# Tuning a helical minibinder against an ACT domain surface

A lone histidine sits at one end of this site, beside a stretch of β-sheet rich in isoleucine, valine and leucine. The target is an ACT domain-containing protein from Alphaproteobacteria, and the starting binder laid two helices across that sheet. All structures and binding effects here were predicted by a model, not measured in experiments.

Target sequence: MHVSAILTVIGRDRPGLTQALADVVAETGGNWGDSQLARLGGHYVGSVLVELPAGGLPALEQALRCLPDDLTVTLVEVTPEPHPPEGSRFSVSLVGQDRQGILREVTSVLAEMGVNIESLETGLEHEAWTGQKLFRADVQIFVPASLPLEVVADALEHISGEIMVDINLSEALR

Starting binder, 65 residues: SEFREALRQLMEIIGALIRVFERQVEREREAGGMSDEELEARVREFAENLVRIPEQFVEEFRASQ

The two are predicted to dock like this:
Amino acid sequence: MHVSAILTVIGRDRPGLTQALADVVAETGGNWGDSQLARLGGHYVGSVLVELPAGGLPALEQALRCLPDDLTVTLVEVTPEPHPPEGSRFSVSLVGQDRQGILREVTSVLAEMGVNIESLETGLEHEAWTGQKLFRADVQIFVPASLPLEVVADALEHISGEIMVDINLSEALR
Amino acid sequence: SEFREALRQLMEIIGALIRVFERQVEREREAGGMSDEELEARVREFAENLVRIPEQFVEEFRASQ
Repeated sequence: MHVSAILTVIGRDRPGLTQALADVVAETGGNWGDSQLARLGGHYVGSVLVELPAGGLPALEQALRCLPDDLTVTLVEVTPEPHPPEGSRFSVSLVGQDRQGILREVTSVLAEMGVNIESLETGLEHEAWTGQKLFRADVQIFVPASLPLEVVADALEHISGEIMVDINLSEALR
Repeated sequence: SEFREALRQLMEIIGALIRVFERQVEREREAGGMSDEELEARVREFAENLVRIPEQFVEEFRASQ
């Protein structure tokens, strides 16, 4: 599997700049594709399309940082699909006493931890015996691999002592 | 592929933008109005704009799928 990136370059023009850039691309296993480069009044500027094996971008980025200070290179990954994030998907069911601002608090807690909400469905229900209004939320979340799920559950439960949280692993993408 | 064709067209657009910029710089230099420091600032600003083009392209392509 290959990935593509566009390198945008700028620097003071001098002999060997294109060769230095091409050497870095080649040393990291990349292939130099189409390029649009120009010399403008003592400056070197343009863009280069490169193709790399999957996973080659970190090595290329590191090698680009070792180029001389007179050449600045910015890398943008240009693939049709985002780089797959490390982590897992979970279903979260929340039930608790309804109160103003509860949804804002739930979404804020998840955002502060770096948890992505992929879908959200909410409702108000009444408990059959007491008639109390209950807030219910069913949330699909993506949790980074670095974040323990227990931390997410604890944070949600700390919104209110009466919130009950049930979290289950979701199936892979369909 | 549709993505590869779109990417090829993106590189052509980048090239055209560079050539428009070259012409602008040439006209200003012929008019005697641009110091080396001003040129460097203009080229850096242009390069920053070039970086945004592939970023926006990828976002737009993904949104259209």

Mutations are always on the binder, and "the parent" means the best design at that point.

## 1. Glu22Gln/Val58Pro

Glu22, in helix 1, lay against target Ala38 and Leu40, while Val58, in helix 2, touched target Val78. With both mutations introduced, predicted binding was far looser.

The binder shifted, Gln22 kept only Leu40, and Pro58 left Val78. Proline lacks a backbone NH and may have distorted the helix in this setting.

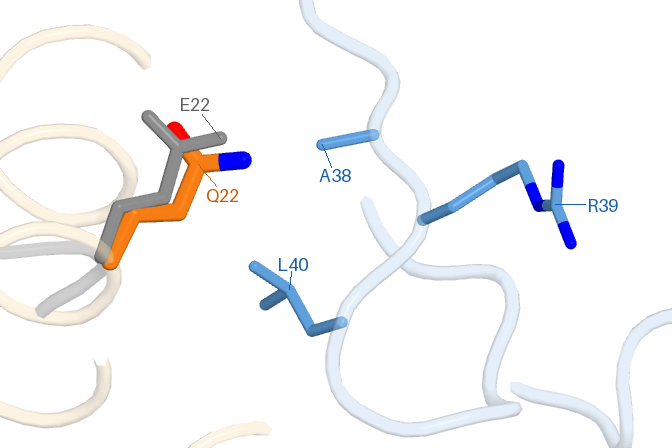
Glu22Gln near target Ala38, Arg39 and Leu40, with the old side chain gray, the new one orange and target residues blue. Each close-up shows one of several predicted models, with close polar atoms joined by dashes; the text counts only contacts that most of the models share.

## 2. Glu22Gln/Pro54Ile

The same glutamine came with a replacement for Pro54, which touched target Ile6 and Val76. Predicted binding was about flat against the parent, which stayed.

In a shifted pose, Ile54 kept both partners and Gln22 hydrogen-bonded to the target's Arg39 backbone. Losses at binder Met11 and Arg62 may have offset any gain.

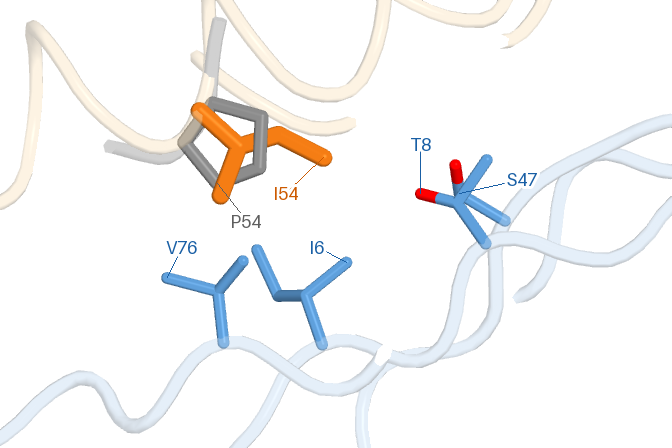
Pro54Ile beside target Ile6 and Val76.

## 3. Leu7Ala/Arg29Gly

Leu7 rested on target Leu49 and Val78, while Arg29 grazed target Gly41. In this candidate, the modelled interaction was greatly weakened.

No reliable pose emerged. Alanine probably left a hydrophobic gap, though glycine could also have loosened helix 1.

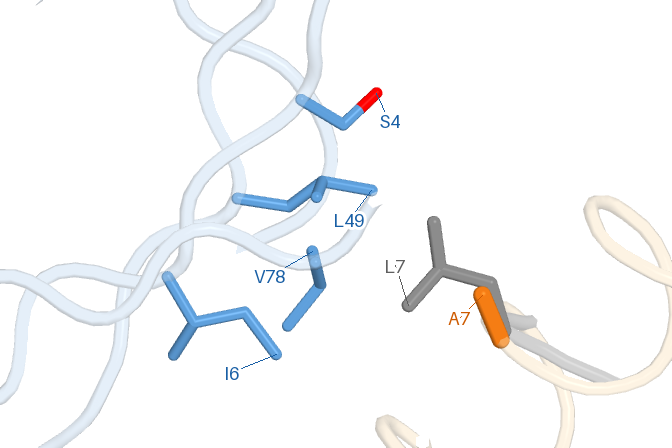
Leu7Ala with target Leu49 and Val78.

## 4. Arg29Lys/Ala47Gly

Arg29 skimmed target Gly41, and Ala47 sat on target Ile10. Predicted affinity was roughly maintained, and the parent was kept.

Lys29 found no stable partner and Gly47 made only faint contact. New contacts, including a hydrogen bond from binder Asp36 to target His43, may have compensated.

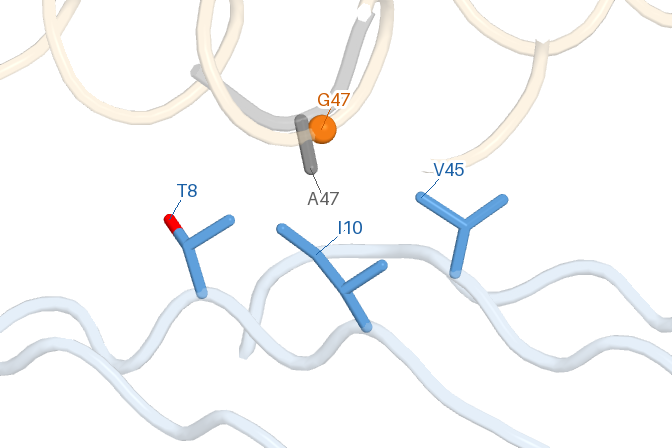
Ala47Gly near target Thr8, Ile10 and Val45.

## 5. Leu7Ile/Met11Asn/Glu40Asp

Met11 spanned target Ile6, Asp34, Ser35 and Ser47 through Leu49. Leu7 met target Leu49 and Val78, and Glu40 met target His43. The predicted call was sharply reduced binding.

The binder could not be placed with confidence. Short, polar asparagine seems a poor substitute for methionine's flexible, nonpolar reach, but it was not tested alone.

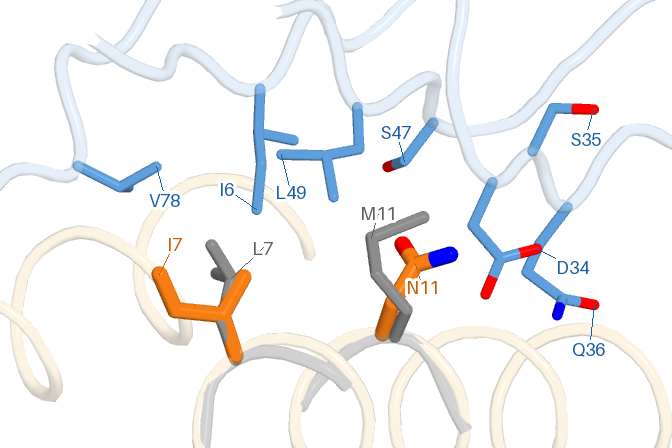
Met11Asn and Leu7Ile over target Ile6, Ser47, Leu49 and Val78.

## 6. Gly15Gln/Leu39His

Gly15 brushed target Gln36, and Leu39 leaned on target Gly41 and His43. In this binder, the pair cut predicted binding severely.

The pose was uncertain. Glutamine may have crowded a close approach, or histidine may have fitted poorly where leucine had been.

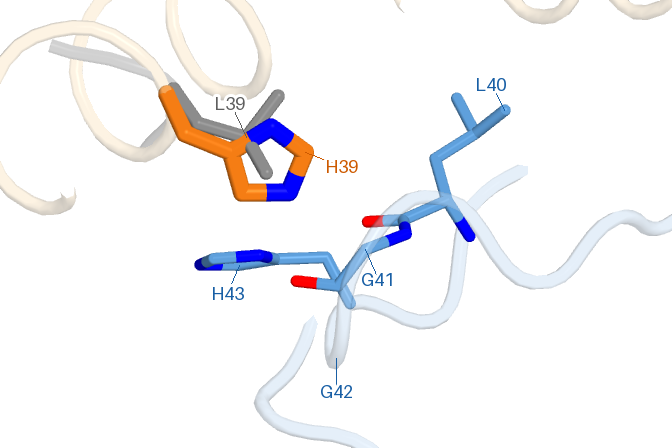
Leu39His beside target Gly41 and His43.

## 7. Pro54Ile/Arg62Leu

Pro54 touched target Ile6 and Val76, while Arg62 hydrogen-bonded to target Thr79 and the Glu81 backbone. Introducing these mutations gave looser predicted binding.

The pose moved, with Ile54 keeping its partners and Leu62 only skimming the target loop. Leucine's side chain cannot donate hydrogen bonds, a plausible cost, although this candidate also lacked the Gln22 of candidate 2.

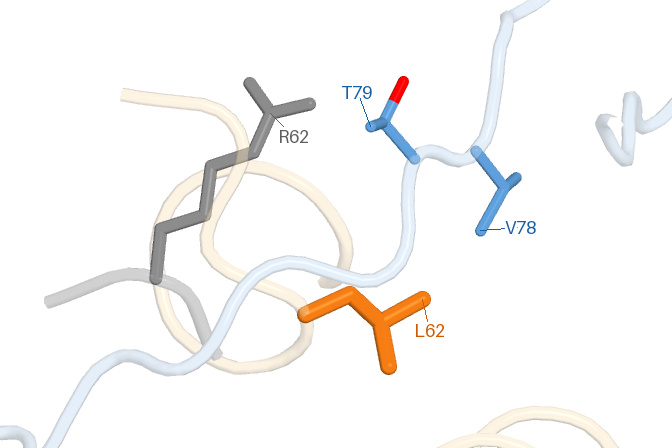
Arg62Leu near target Val78 and Thr79.

## 8. Arg44Gly/Leu50Phe

Arg44 lay on target Ile10, and Leu50 on target Thr8 and Gly46. Computed binding was far down against the parent.

Phe50 added Ile10, but the binder shifted, Gly44 lost contact, and binder Val43 left target Ile10 and Val45. The ring may have been too bulky, or glycine may have destabilized helix 2.

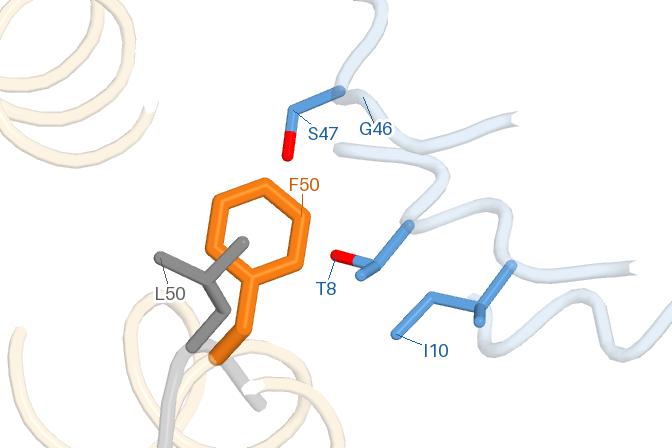
Leu50Phe against target Thr8, Ile10 and Gly46.

## 9. Phe3Leu/Arg29Asp/Phe46Gln

Phe3 covered target Val78, Thr79 and Pro80, while Arg29 and Phe46 grazed target Gly41 and Val45, respectively. In this variant, the predicted interaction was much weakened.

No dependable pose remained. Removing two aromatic rings could have cost packing both at the interface and between the helices.

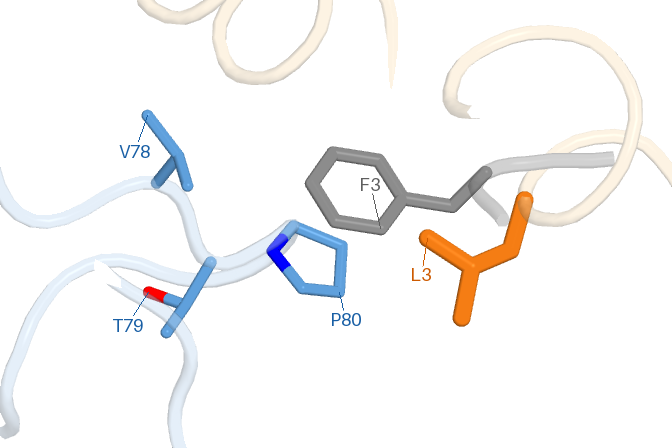
Phe3Leu with target Val78, Thr79 and Pro80.

## 10. Phe3Met/Arg29Met/Glu55Asp

Phe3, on the target's Val78 loop, and the peripheral Arg29 changed alongside Glu55, which touched target Val76. Expected affinity decreased steeply relative to the parent.

The model found no convincing placement. Both candidates lacking Phe3 fared badly, suggesting that its ring suits target Pro80, though neither isolated it.

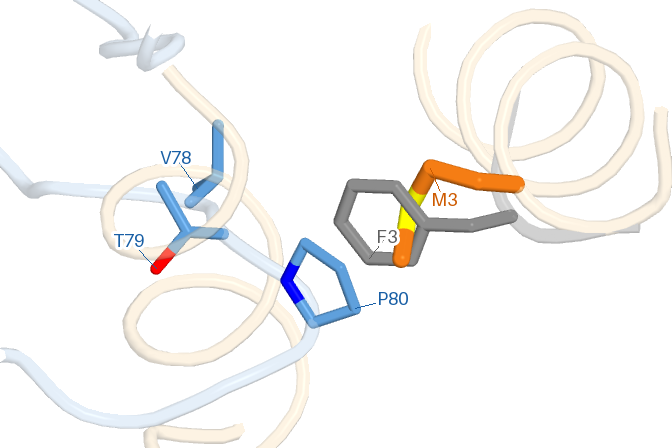
Phe3Met with target Val78, Thr79 and Pro80.

## 11. Ile18Gln/Glu40Gln/Leu50Thr

Ile18 contacted target Gln36, Glu40 target His43, and Leu50 target Thr8 and Gly46. Here the prediction was a large drop in binding.

No trustworthy pose was available to explain it. Polar replacements at 18 and 50 would probably be costly to bury against the sheet.

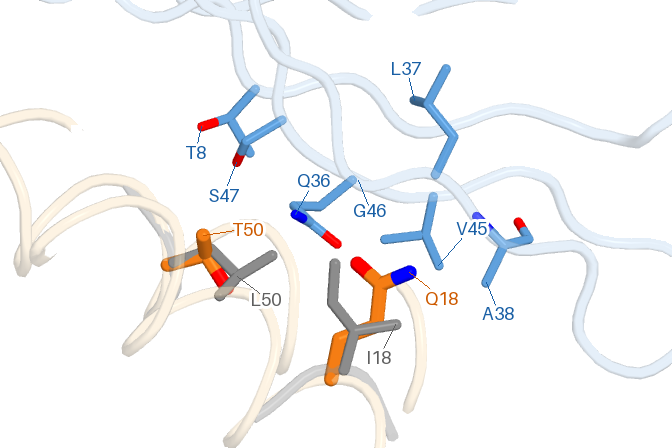
Ile18Gln and Leu50Thr near target Thr8, Gln36 and Gly46.

## 12. Glu22Gln/Pro54Ile/Val58Pro

Glu22 touched target Ala38 and Leu40, Pro54 target Ile6 and Val76, and Val58 target Val78. Together, these mutations boosted predicted binding, and this candidate became the parent.

Gln22 hydrogen-bonded to the target's Arg39 backbone, Ile54 held Ile6 and Val76, and Pro58 made only light contact. The shifted pose brought binder Leu10 onto target Ile6 and binder Ile13 onto target Ile117 and Glu118, while binder Arg62 lost its bonds to the target backbone.

Comparison with candidates 1 and 2 shows that, with Gln22 present, the gain needed both Ile54 and Pro58. Perhaps moving the proline one turn along let helix 2 settle better, whereas two prolines distorted it.

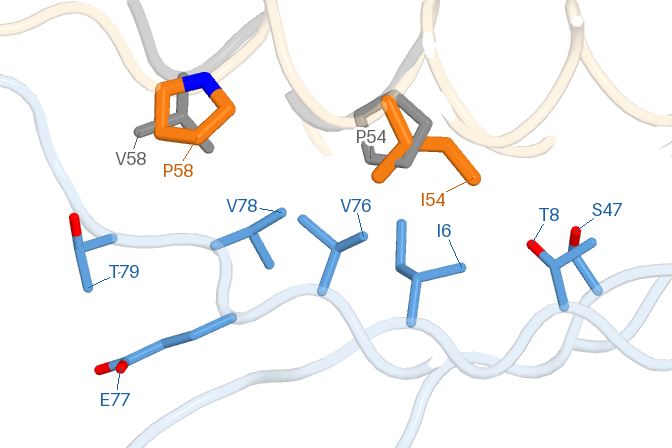
Pro54Ile and Val58Pro along target Ile6, Val76 and Val78.

## 13. Arg19Met/Glu26Tyr/Leu39Lys

Arg19 and Glu26 grazed target Gln36 and Leu40, respectively, while Leu39 nestled against target Leu40, Gly41 and His43. Introducing the trio loosened predicted binding, so it was dropped.

Met19 and Tyr26 stayed marginal, and Lys39 kept only Gly41. Together with candidate 6, this hints that position 39 prefers a nonpolar side chain.

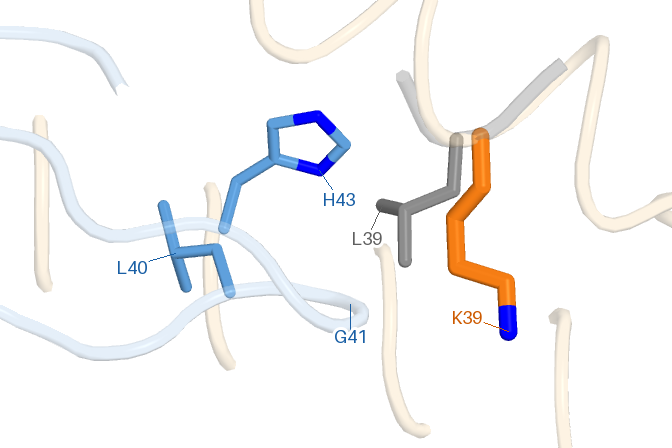
Leu39Lys beside target Leu40, Gly41 and His43.

## 14. Arg27Ala/Arg44Leu/Glu45Gln

Arg27 formed a salt bridge with target Asp98, Arg44 lay on target Ile10, and Glu45 brushed target Arg104. Predicted binding was essentially flat, and the parent stayed.

Ala27 lost the bridge, Gln45 still brushed Arg104, and Leu44 kept Ile10. Position 44 probably contributed through its carbon chain more than its charge.

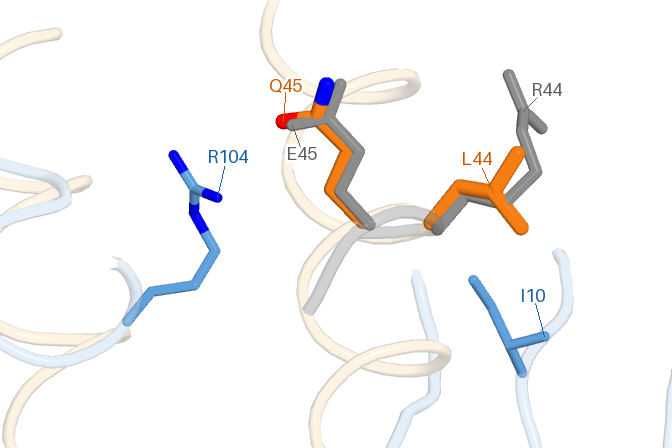
Arg44Leu and Glu45Gln with target Ile10 and Arg104.

## 15. Ile13Glu/Val20Gly

Both residues touched a second target patch: Ile13 at Ile117 through Leu120, and Val20 at Leu103, Thr122 and Phe135. Predicted affinity increased over the parent, and both mutations were carried forward.

The pose shifted, neither new residue held a lasting contact, and binder Leu17 and Arg23 also lost contacts in that region. These losses do not explain the gain. Possibly a less hydrophobic face favored a single placement on the main sheet.

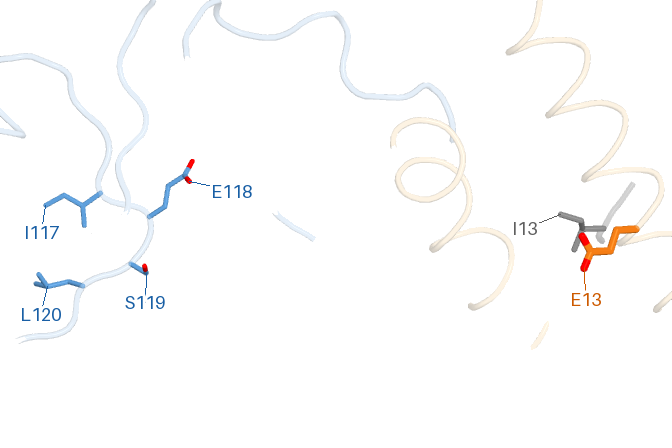
Ile13Glu near target Ile117 through Leu120.

## 16. Gly15Leu/Ile18Leu/Gln22Asn

Gly15 skimmed target Gln36, Ile18 sat on target Gln36 and Gly46, and Gln22 bonded to the target's Arg39 backbone. In this candidate, the computed interaction was severely weakened.

No pose could be trusted. As in candidate 6, bulk at 15 may have clashed, though leucine's different branching at 18 or asparagine's shorter reach could also have mattered.

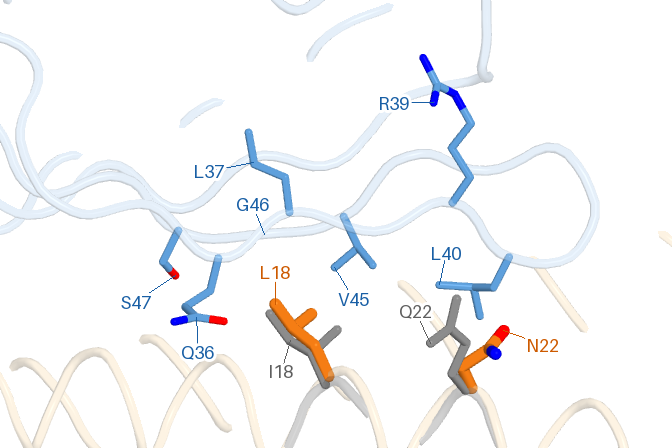
Ile18Leu and Gln22Asn near target Gln36, Arg39 and Gly46.

## 17. Phe46Val/Pro58Asp

Phe46 rested on target Val45, and Pro58 now touched target Val78. The predicted call was much poorer binding.

The binder shifted and Val46 lost contact, although Asp58 kept Val78 and added hydrogen bonds to target Thr79. Those bonds apparently could not repay the loss of the ring, the proline, or both.

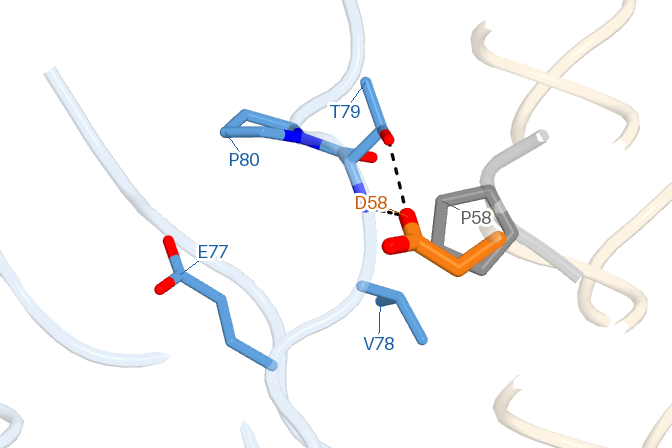
Pro58Asp beside target Val78 and Thr79.

## What this target wants from a binder

The best design was candidate 15, carrying Ile13Glu/Val20Gly/Glu22Gln/Pro54Ile/Val58Pro. It was predicted to bind far better than the start, with a confidently modelled interface.

Final binder: SEFREALRQLMEEIGALIRGFQRQVEREREAGGMSDEELEARVREFAENLVRIIEQFPEEFRASQ

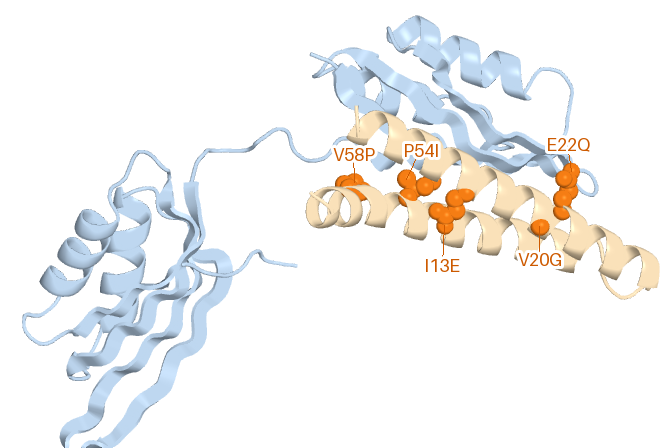
The final complex, with the target pale blue, the binder pale orange and side chains changed from the start as orange spheres.

The predictions favored a largely nonpolar face across the target's sheet. On binder helix 1, that meant aromatic Phe3 against target Pro80, Leu7 and Met11 around target Leu49, tiny Gly15 and branched Ile18 by target Gln36, and Gln22 reaching the target's Arg39 backbone. On helix 2, it meant Leu39 by target His43, a carbon chain at 44 on target Ile10, Phe46 on target Val45, Leu50 on target Thr8, and Ile54 paired with Pro58.

The predictions also favored Glu13 with Gly20 over hydrophobic contact with the second patch. They generally disfavored shortening the large hydrophobic anchors or making them polar, adding bulk at 15 or 50, and having prolines at both 54 and 58. Most of these preferences are inferred from mutations made in groups.